A tryptophan lies near the end of a helix in FliS, a flagellar secretion chaperone from Alcaligenaceae, its broad ring surrounded by leucines and an isoleucine. That largely hydrophobic surface was the site for a 72-residue minibinder. Every structure here was computed, as was every gain, loss or tie in binding; nothing was measured.

The target sequence was: MQGFGSFGARAYASVGVETKVTSSNPHALVLMLFDGALDSVQRALVCLEEKDIPGKAKAIVRADRIISEGLRASLDPSTGGQLAERLEALYDYMSRRLVVANAGNDPDALLEVQKLLRELRGAWAEISPTAQAA

The binder began as: GLTPEEKKRKKEMKKLFKELEKEALEIIEEHKLNEPYALMPVYAIFQQGKRTGDPELVRRQFNEAMESLIKQ

Here is the predicted structure of the unmutated complex.
């Protein structure tokens, strides 16, 4: 896997995020990946409402890339076997729902992915490594 | 390579993760917690614990997270 710093910074640059990301802060990187995926899903929903099918497809592909190449790839099965496996399955499910949404112009599949991303992001955001840095 | 001391600490941490993973799954089932909401902070704690190498911090963060989730 390429380093988080170069991969993450590139993904955020493509979505207009101006946050500086380094490989030494993986908590912040993952939080930004959640935010980028959520922004892409929201844009896809707006595009569907406006009947902008090419824009919707572009936004969905970007959301799926962030989930698959960022969030899912960052999981380490050795950290917690069942936990990582269950989270990987959730990311995998979201990717499949994005394919369904793209093929069928299905806002319900997008809303489902949005809900899951919000729940996972919220739980991740509540863990603050800087407050407890040893 | 890892030094013998580093290998020992890594094994201790891995054993701790297995114990806490089992406890977390039991707590989720017992209290009917929302699984994505409960699993993400535990995974984050384990991932950070691998970086810090500090099992006492992992236990404290785990206990605080579970207590908070149960209170909800």
């Amino acid at each position: 896997m390429q380093g988080f710093g170069s991969f993450g910074a590139r993904a955020y640059a493509s979505v207009g995020v101006e946050t500086k990301v380094t490989s030494s802060n993986p908590h912040a990187l993952v939080l930004m990946l959640f935010d980028g995926a959520l922004d892409s899903v929201q844009r896809a929903l707006v595009c569907l409402e406006e009947k902008d099918i090419p824009g919707k497809a572009k936004a969905i592909v970007r959301a799926d890339r962030i989930i698959s190449e960022g969030l899912r790839a960052s999981l380490d099965p050795s950290t917690g076997g069942q936990l990582a496996e269950r989270l990987e399955a959730l990311y995998d499910y979201m990717s499949r729902r994005l394919v369904v949404a793209n093929a069928g112009n299905d806002p319900d599949a997008l809303l489902e992915v949005q809900k899951l991303l919000r729940e996972l992001r919220g739980a991740w955001a509540e863990i603050s490594p800087t407050a407890q840095a040893a | 390579g890892l030094t013998p001391e580093e290998k020992k600490r890594k094994k201790e941490m891995k054993k701790l993760f297995k114990e806490l993973e089992k406890e977390a799954l039991e707590i989720i089932e017992e209290h009917k917690l929302n699984e994505p909401y409960a699993l993400m902070p535990v995974y984050a704690i384990f991932q950070q614990g691998k970086r810090t190498g500090d099992p006492e911090l992992v236990r404290r963060q785990f206990n605080e997270a579970m207590e908070s989730l149960i209170k909800q």

Its second helix supplied most of the interface, with help from the first. At each step, a script made one substitution in the parent sequence, meaning the best design up to that point.

The first step changed the binder's leucine 57 to methionine, and the model had it binding as before. In the third helix, leucine had only grazed the target's Ala134, and methionine grazed Thr130 instead. One marginal contact replaced another, and the parent sequence stayed.

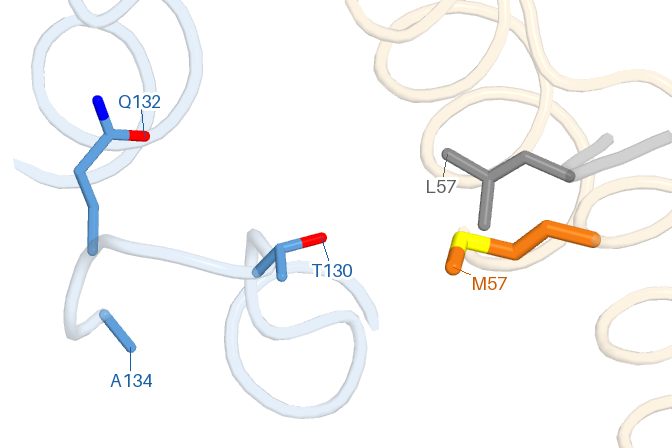
Leucine 57 to methionine near the target's Thr130, Gln132 and Ala134, with the old side chain gray, the new one orange and target residues blue. Dashes in these pictures mark polar contacts in a single prediction; the text follows the consensus of the predictions, so the two can differ.

With alanine 44 changed to histidine, predicted affinity held steady. Both side chains rested against the target's Trp124 and Ile127 from the binder's second helix. There seemed to be room for a ring, but it found no new partner, and alanine was retained.

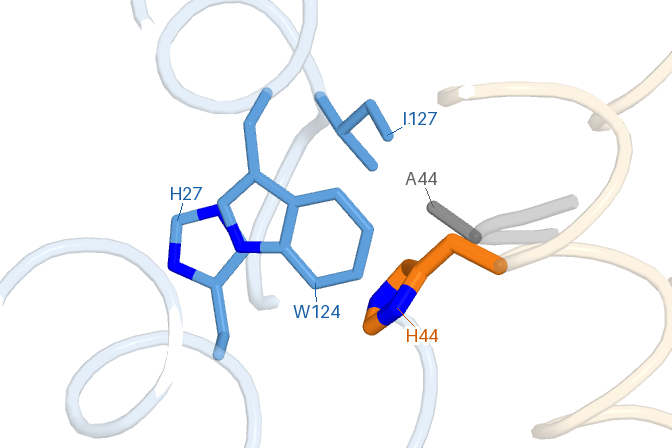
Alanine 44 to histidine, with the target's His27, Trp124 and Ile127.

The variant taking glutamate 35 to isoleucine behaved as a poorer binder in the model. Glutamate, early in the second helix, had formed a salt bridge with the target's Arg86. With isoleucine the complex could not be placed reliably, leaving no trustworthy contacts to compare. A branched, greasy side chain may have suited this polar spot badly, and it was dropped.

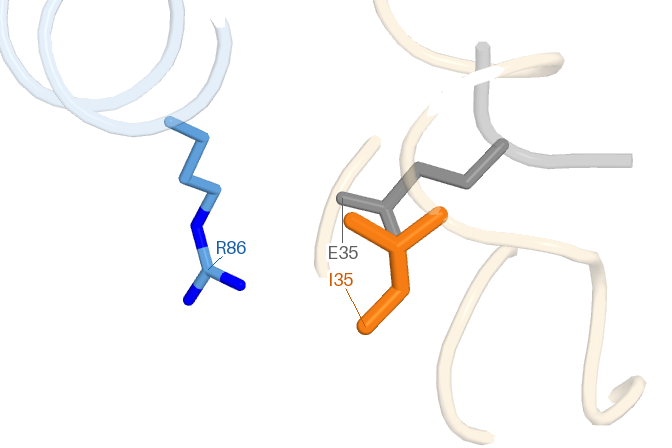
Glutamate 35 to isoleucine, with the target's Arg86.

Next came leucine 25 to phenylalanine, which improved predicted binding. From the binder's first helix, leucine had lain against the target's Gln82 and Arg86. The larger ring kept both and also reached Leu83, plausibly adding hydrophobic cover. This design became the parent sequence.

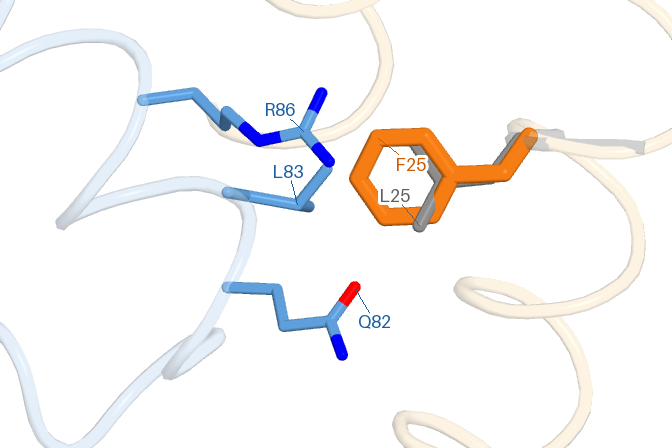
Leucine 25 to phenylalanine, with the target's Gln82, Leu83 and Arg86.

Changing valine 42 to isoleucine appeared to have no effect on computed binding. Either residue, midway along the second helix, touched the target's Leu83. The extra carbon reached nothing new, and valine stayed.

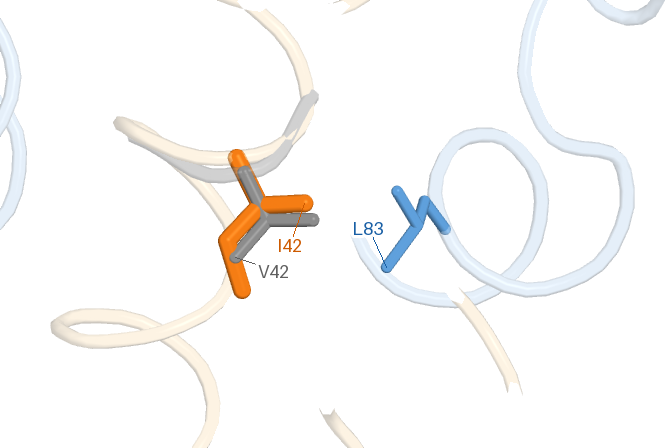
Valine 42 to isoleucine, with the target's Leu83.

Given proline 36 to phenylalanine, the model expected diminished binding. Both residues met the target's Leu90, so the contacts did not explain the decline. Proline often sits well near the start of a helix, and its compact ring may have fitted better here. It was kept.

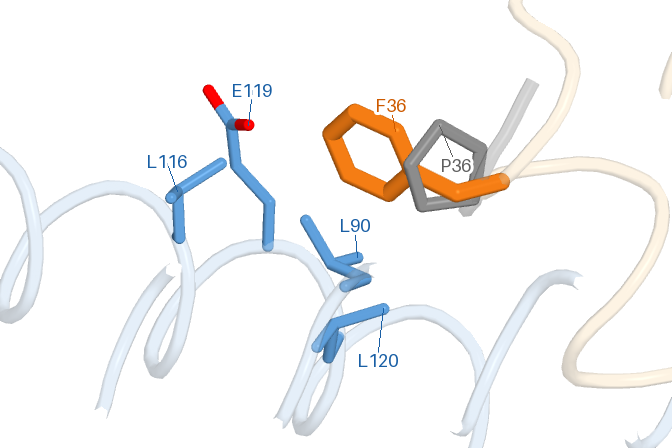
Proline 36 to phenylalanine, with the target's Leu90, Leu116, Glu119 and Leu120.

After a switch of phenylalanine 46 to leucine, the binder was predicted to engage the target as readily as before. The ring, on the second helix, had pressed against the target's Thr79 and Leu83, which leucine only brushed. Elsewhere, the binder's Phe17 picked up Thr79 while its Tyr37 lost Ala123. These shifts may have balanced out, and the substitution was not adopted.

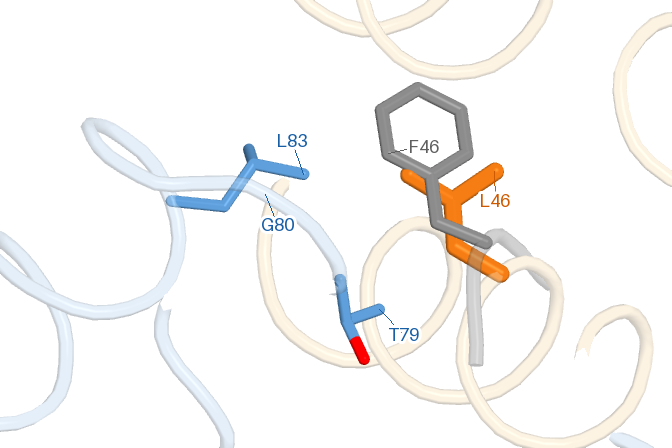
Phenylalanine 46 to leucine, with the target's Thr79, Gly80 and Leu83.

Under the substitution of methionine 40 to glutamate, computed affinity went down. Methionine had reached from the second helix into a hydrophobic pocket formed by the target's Leu87, Leu120, Ala123 and Trp124. The glutamate variant gave no dependable arrangement of the complex. Burying a charge among such residues means stripping away its water with little in return, a likely reason for the loss. Methionine remained.

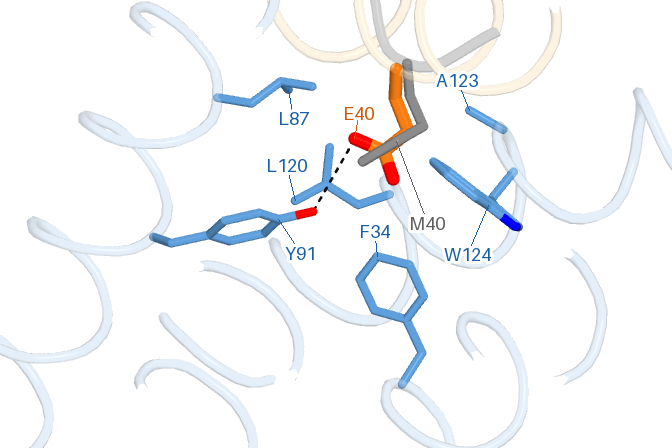
Methionine 40 to glutamate, with target residues including Leu87, Leu120, Ala123 and Trp124.

The variant carrying proline 41 to tyrosine emerged as a greatly improved binder in the predictions. Proline had touched only the target's Ile127, whereas tyrosine lay against Glu126 as well. Other binder residues gained partners too: Phe17 met Thr79, Pro36 met Leu116 and Tyr37 met Gly122.

The longer reach may have helped, and so may the removal of a proline from inside the second helix, where it could not donate a backbone hydrogen bond. The parent sequence now carried both Phe25 and Tyr41.

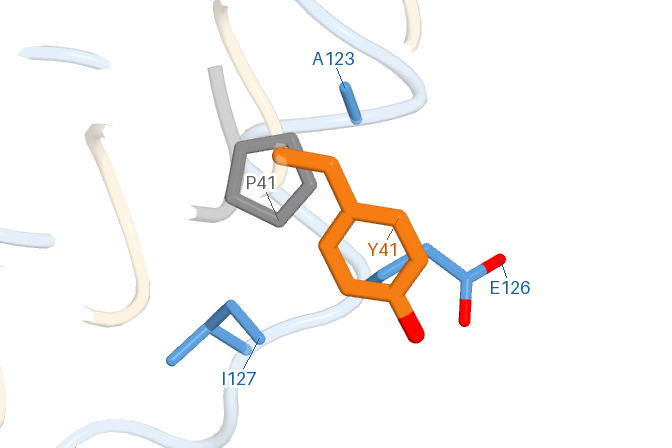
Proline 41 to tyrosine, with the target's Ala123, Glu126 and Ile127.

Then came glutamate 35 to lysine, which left predicted binding about where it was. The salt bridge to the target's Arg86 disappeared, and lysine made no lasting contact with the target. The bridge was therefore apparently dispensable, at least in this parent sequence. Isoleucine's earlier setback may have owed more to its shape or greasiness, though it was tested before Phe25 and Tyr41 arrived. Glutamate stayed.

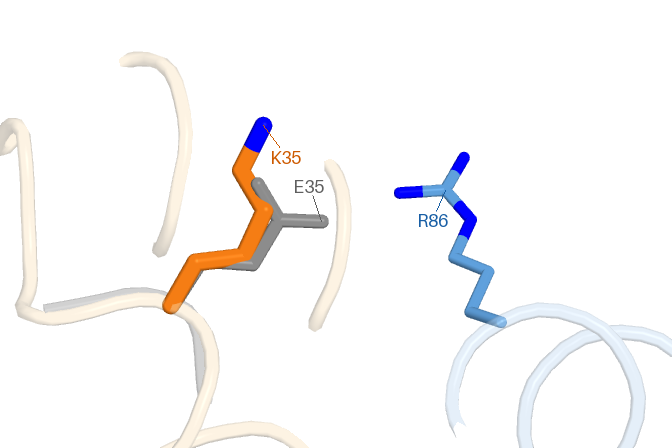
Glutamate 35 to lysine, with the target's Arg86.

Turning arginine 51 to glutamate seemed to make no difference to modelled binding. At the far end of the second helix, arginine had skimmed the target's His27, and glutamate skimmed Pro26 and Gln132. Charge probably mattered little at such a loose edge, and arginine was retained.

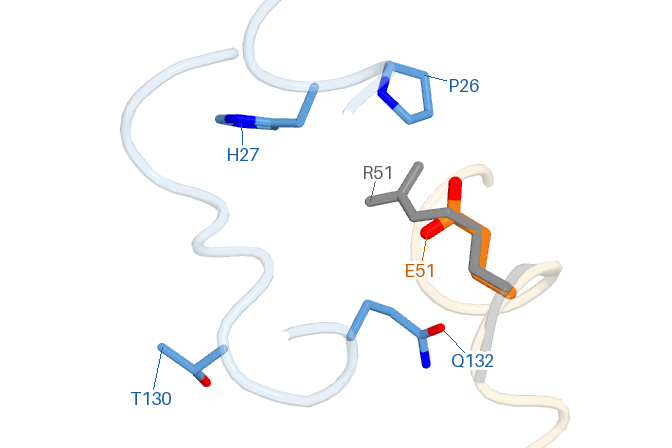
Arginine 51 to glutamate, with the target's Pro26, His27, Thr130 and Gln132.

Given tyrosine 41 to lysine, the model expected essentially unaltered binding. Lysine kept the contacts with the target's Glu126 and Ile127 and added a salt bridge to Glu126. An aromatic ring was evidently not required. Both residues were long enough to reach Glu126 and both freed the helix of a proline, so either explanation for the earlier gain still fitted. Tyrosine remained in the parent sequence.

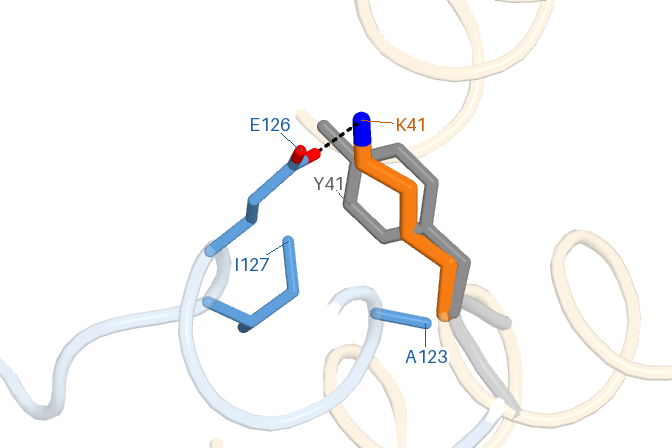
Tyrosine 41 to lysine, with the target's Ala123, Glu126 and Ile127.

With phenylalanine 25 to leucine, a return to the original residue, the binder was predicted to bind about as readily as the parent sequence. Position 25 lost the target's Leu83, as did the binder's Leu39, while its Glu21 gained a hydrogen bond to the backbone of the target's Gly81. Phenylalanine's earlier advantage was no longer evident with Tyr41 present, but a tie did not displace it.

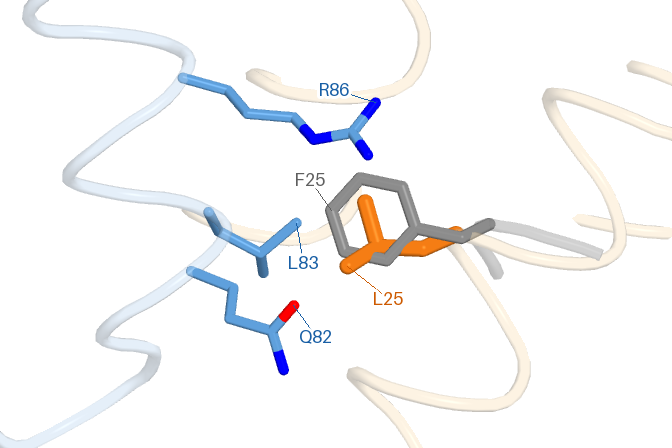
Phenylalanine 25 to leucine, with the target's Gln82, Leu83 and Arg86.

Under tyrosine 43 to leucine, predicted affinity fell. From the middle of the second helix, tyrosine had contacted the target's Leu75, Thr79, Leu87 and Trp124 and hydrogen-bonded to the backbone of Asp76. Leucine held on to Leu87 and Trp124 and picked up Leu83, but gave up the rest. The binder's Gln47 also lost its hydrogen bond to Thr79. Hydrophobicity alone seemed insufficient where a long ring with a polar tip could reach the target's loop, and tyrosine was kept.

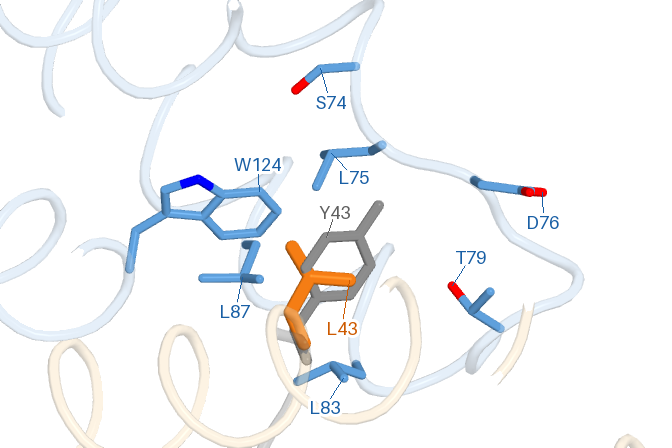
Tyrosine 43 to leucine, with target residues including Leu75, Asp76, Thr79, Leu87 and Trp124.

The variant with proline 55 to leucine was computed to be equivalent to the parent sequence. Neither residue, in the third helix, kept up any contact with the target. The binder's Lys50 stopped leaning on the target's Thr79, at no evident cost, and proline stayed.

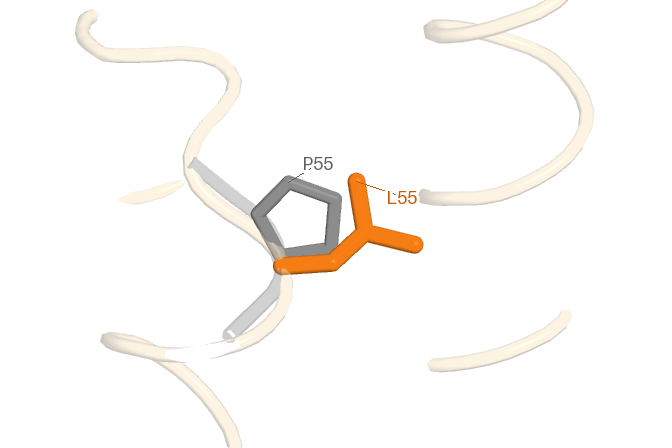
Proline 55 to leucine, with no target residue close enough to draw.

Farther along that helix came phenylalanine 62 to tyrosine, which also left predicted binding alone. Both rings stayed clear of the target, so the added hydroxyl had no partner there. Again the binder's Lys50 slipped off Thr79, and the parent sequence was unchanged.

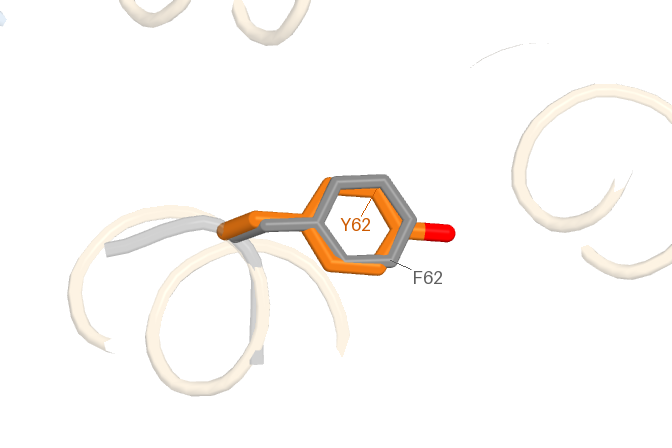
Phenylalanine 62 to tyrosine, with no target residue close enough to draw.

Shortening glutamate 21 to aspartate appeared to have no effect on modelled binding. Glutamate, on the first helix, had hydrogen-bonded to the backbone of the target's Gln82 and Leu83. Aspartate kept the bond to Leu83 and still nestled against Gly80, Gln82 and Leu83. Backbone amides near the start of a helix welcome a carboxylate, and either length seemed to serve. Glutamate was retained.

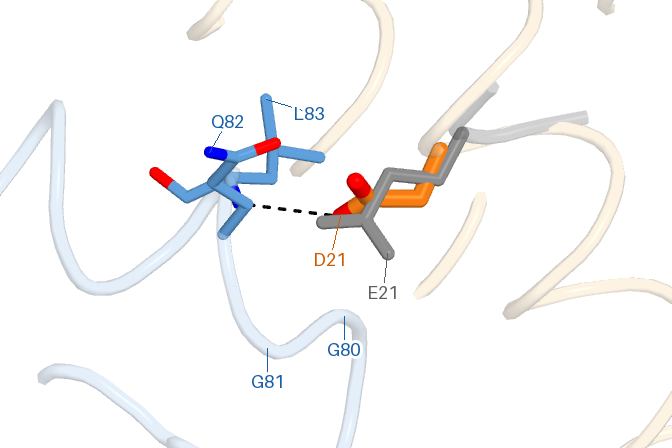
Glutamate 21 to aspartate, with the target's Gly80, Gly81, Gln82 and Leu83.

Given glutamine 47 to glutamate, the model expected much the same binding. Both second-helix residues hydrogen-bonded to the target's Thr79 and rested against Thr79 and Trp124. The new negative charge sat close to the target's Asp76, while the binder's Lys50 gained a hydrogen bond to Thr79, perhaps offsetting the repulsion. Glutamine stayed.

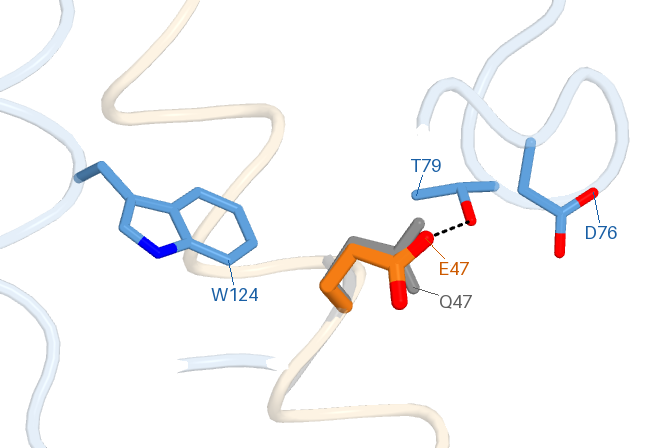
Glutamine 47 to glutamate, with the target's Asp76, Thr79 and Trp124.

The best design overall carried two substitutions, leucine 25 to phenylalanine and proline 41 to tyrosine. It was predicted to bind far better than the starting design, and its interface was modelled with confidence.

Its sequence was: GLTPEEKKRKKEMKKLFKELEKEAFEIIEEHKLNEPYALMYVYAIFQQGKRTGDPELVRRQFNEAMESLIKQ

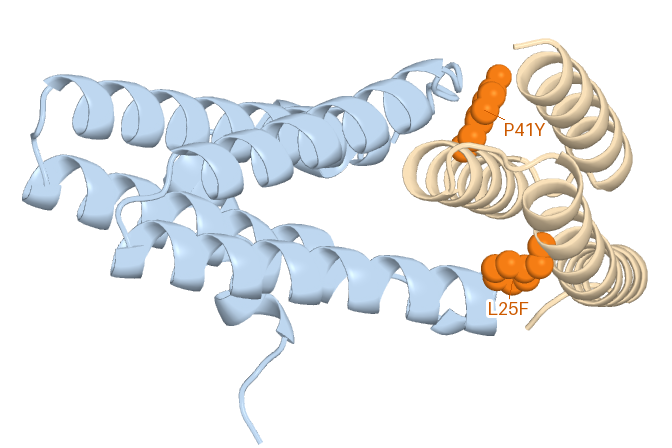
The whole final complex, with the target pale blue, the binder pale orange and the side chains that differ from the start shown as orange spheres.

The predictions favored a binder that laid its second helix across the target's hydrophobic surface. Met40 filled the pocket between Leu87, Leu120, Ala123 and Trp124, while Tyr43 spanned from Trp124 to the loop at Asp76. Binder position 41 did best with a long residue, tyrosine or lysine, beside the target's Glu126 and Ile127, and position 36 preferred proline to phenylalanine.

Around the target's Leu83, the predictions accepted several hydrophobic sizes at binder positions 25, 42 and 46, with phenylalanine at 25 helping only before Tyr41 arrived. Either acidic residue served at 21, and either charge at 35 and 51, while the third-helix substitutions offered nothing. The choices the model argued against were a negative charge at 40, leucine in place of the tyrosine at 43, proline at 41, a bulky ring at 36 and isoleucine at 35.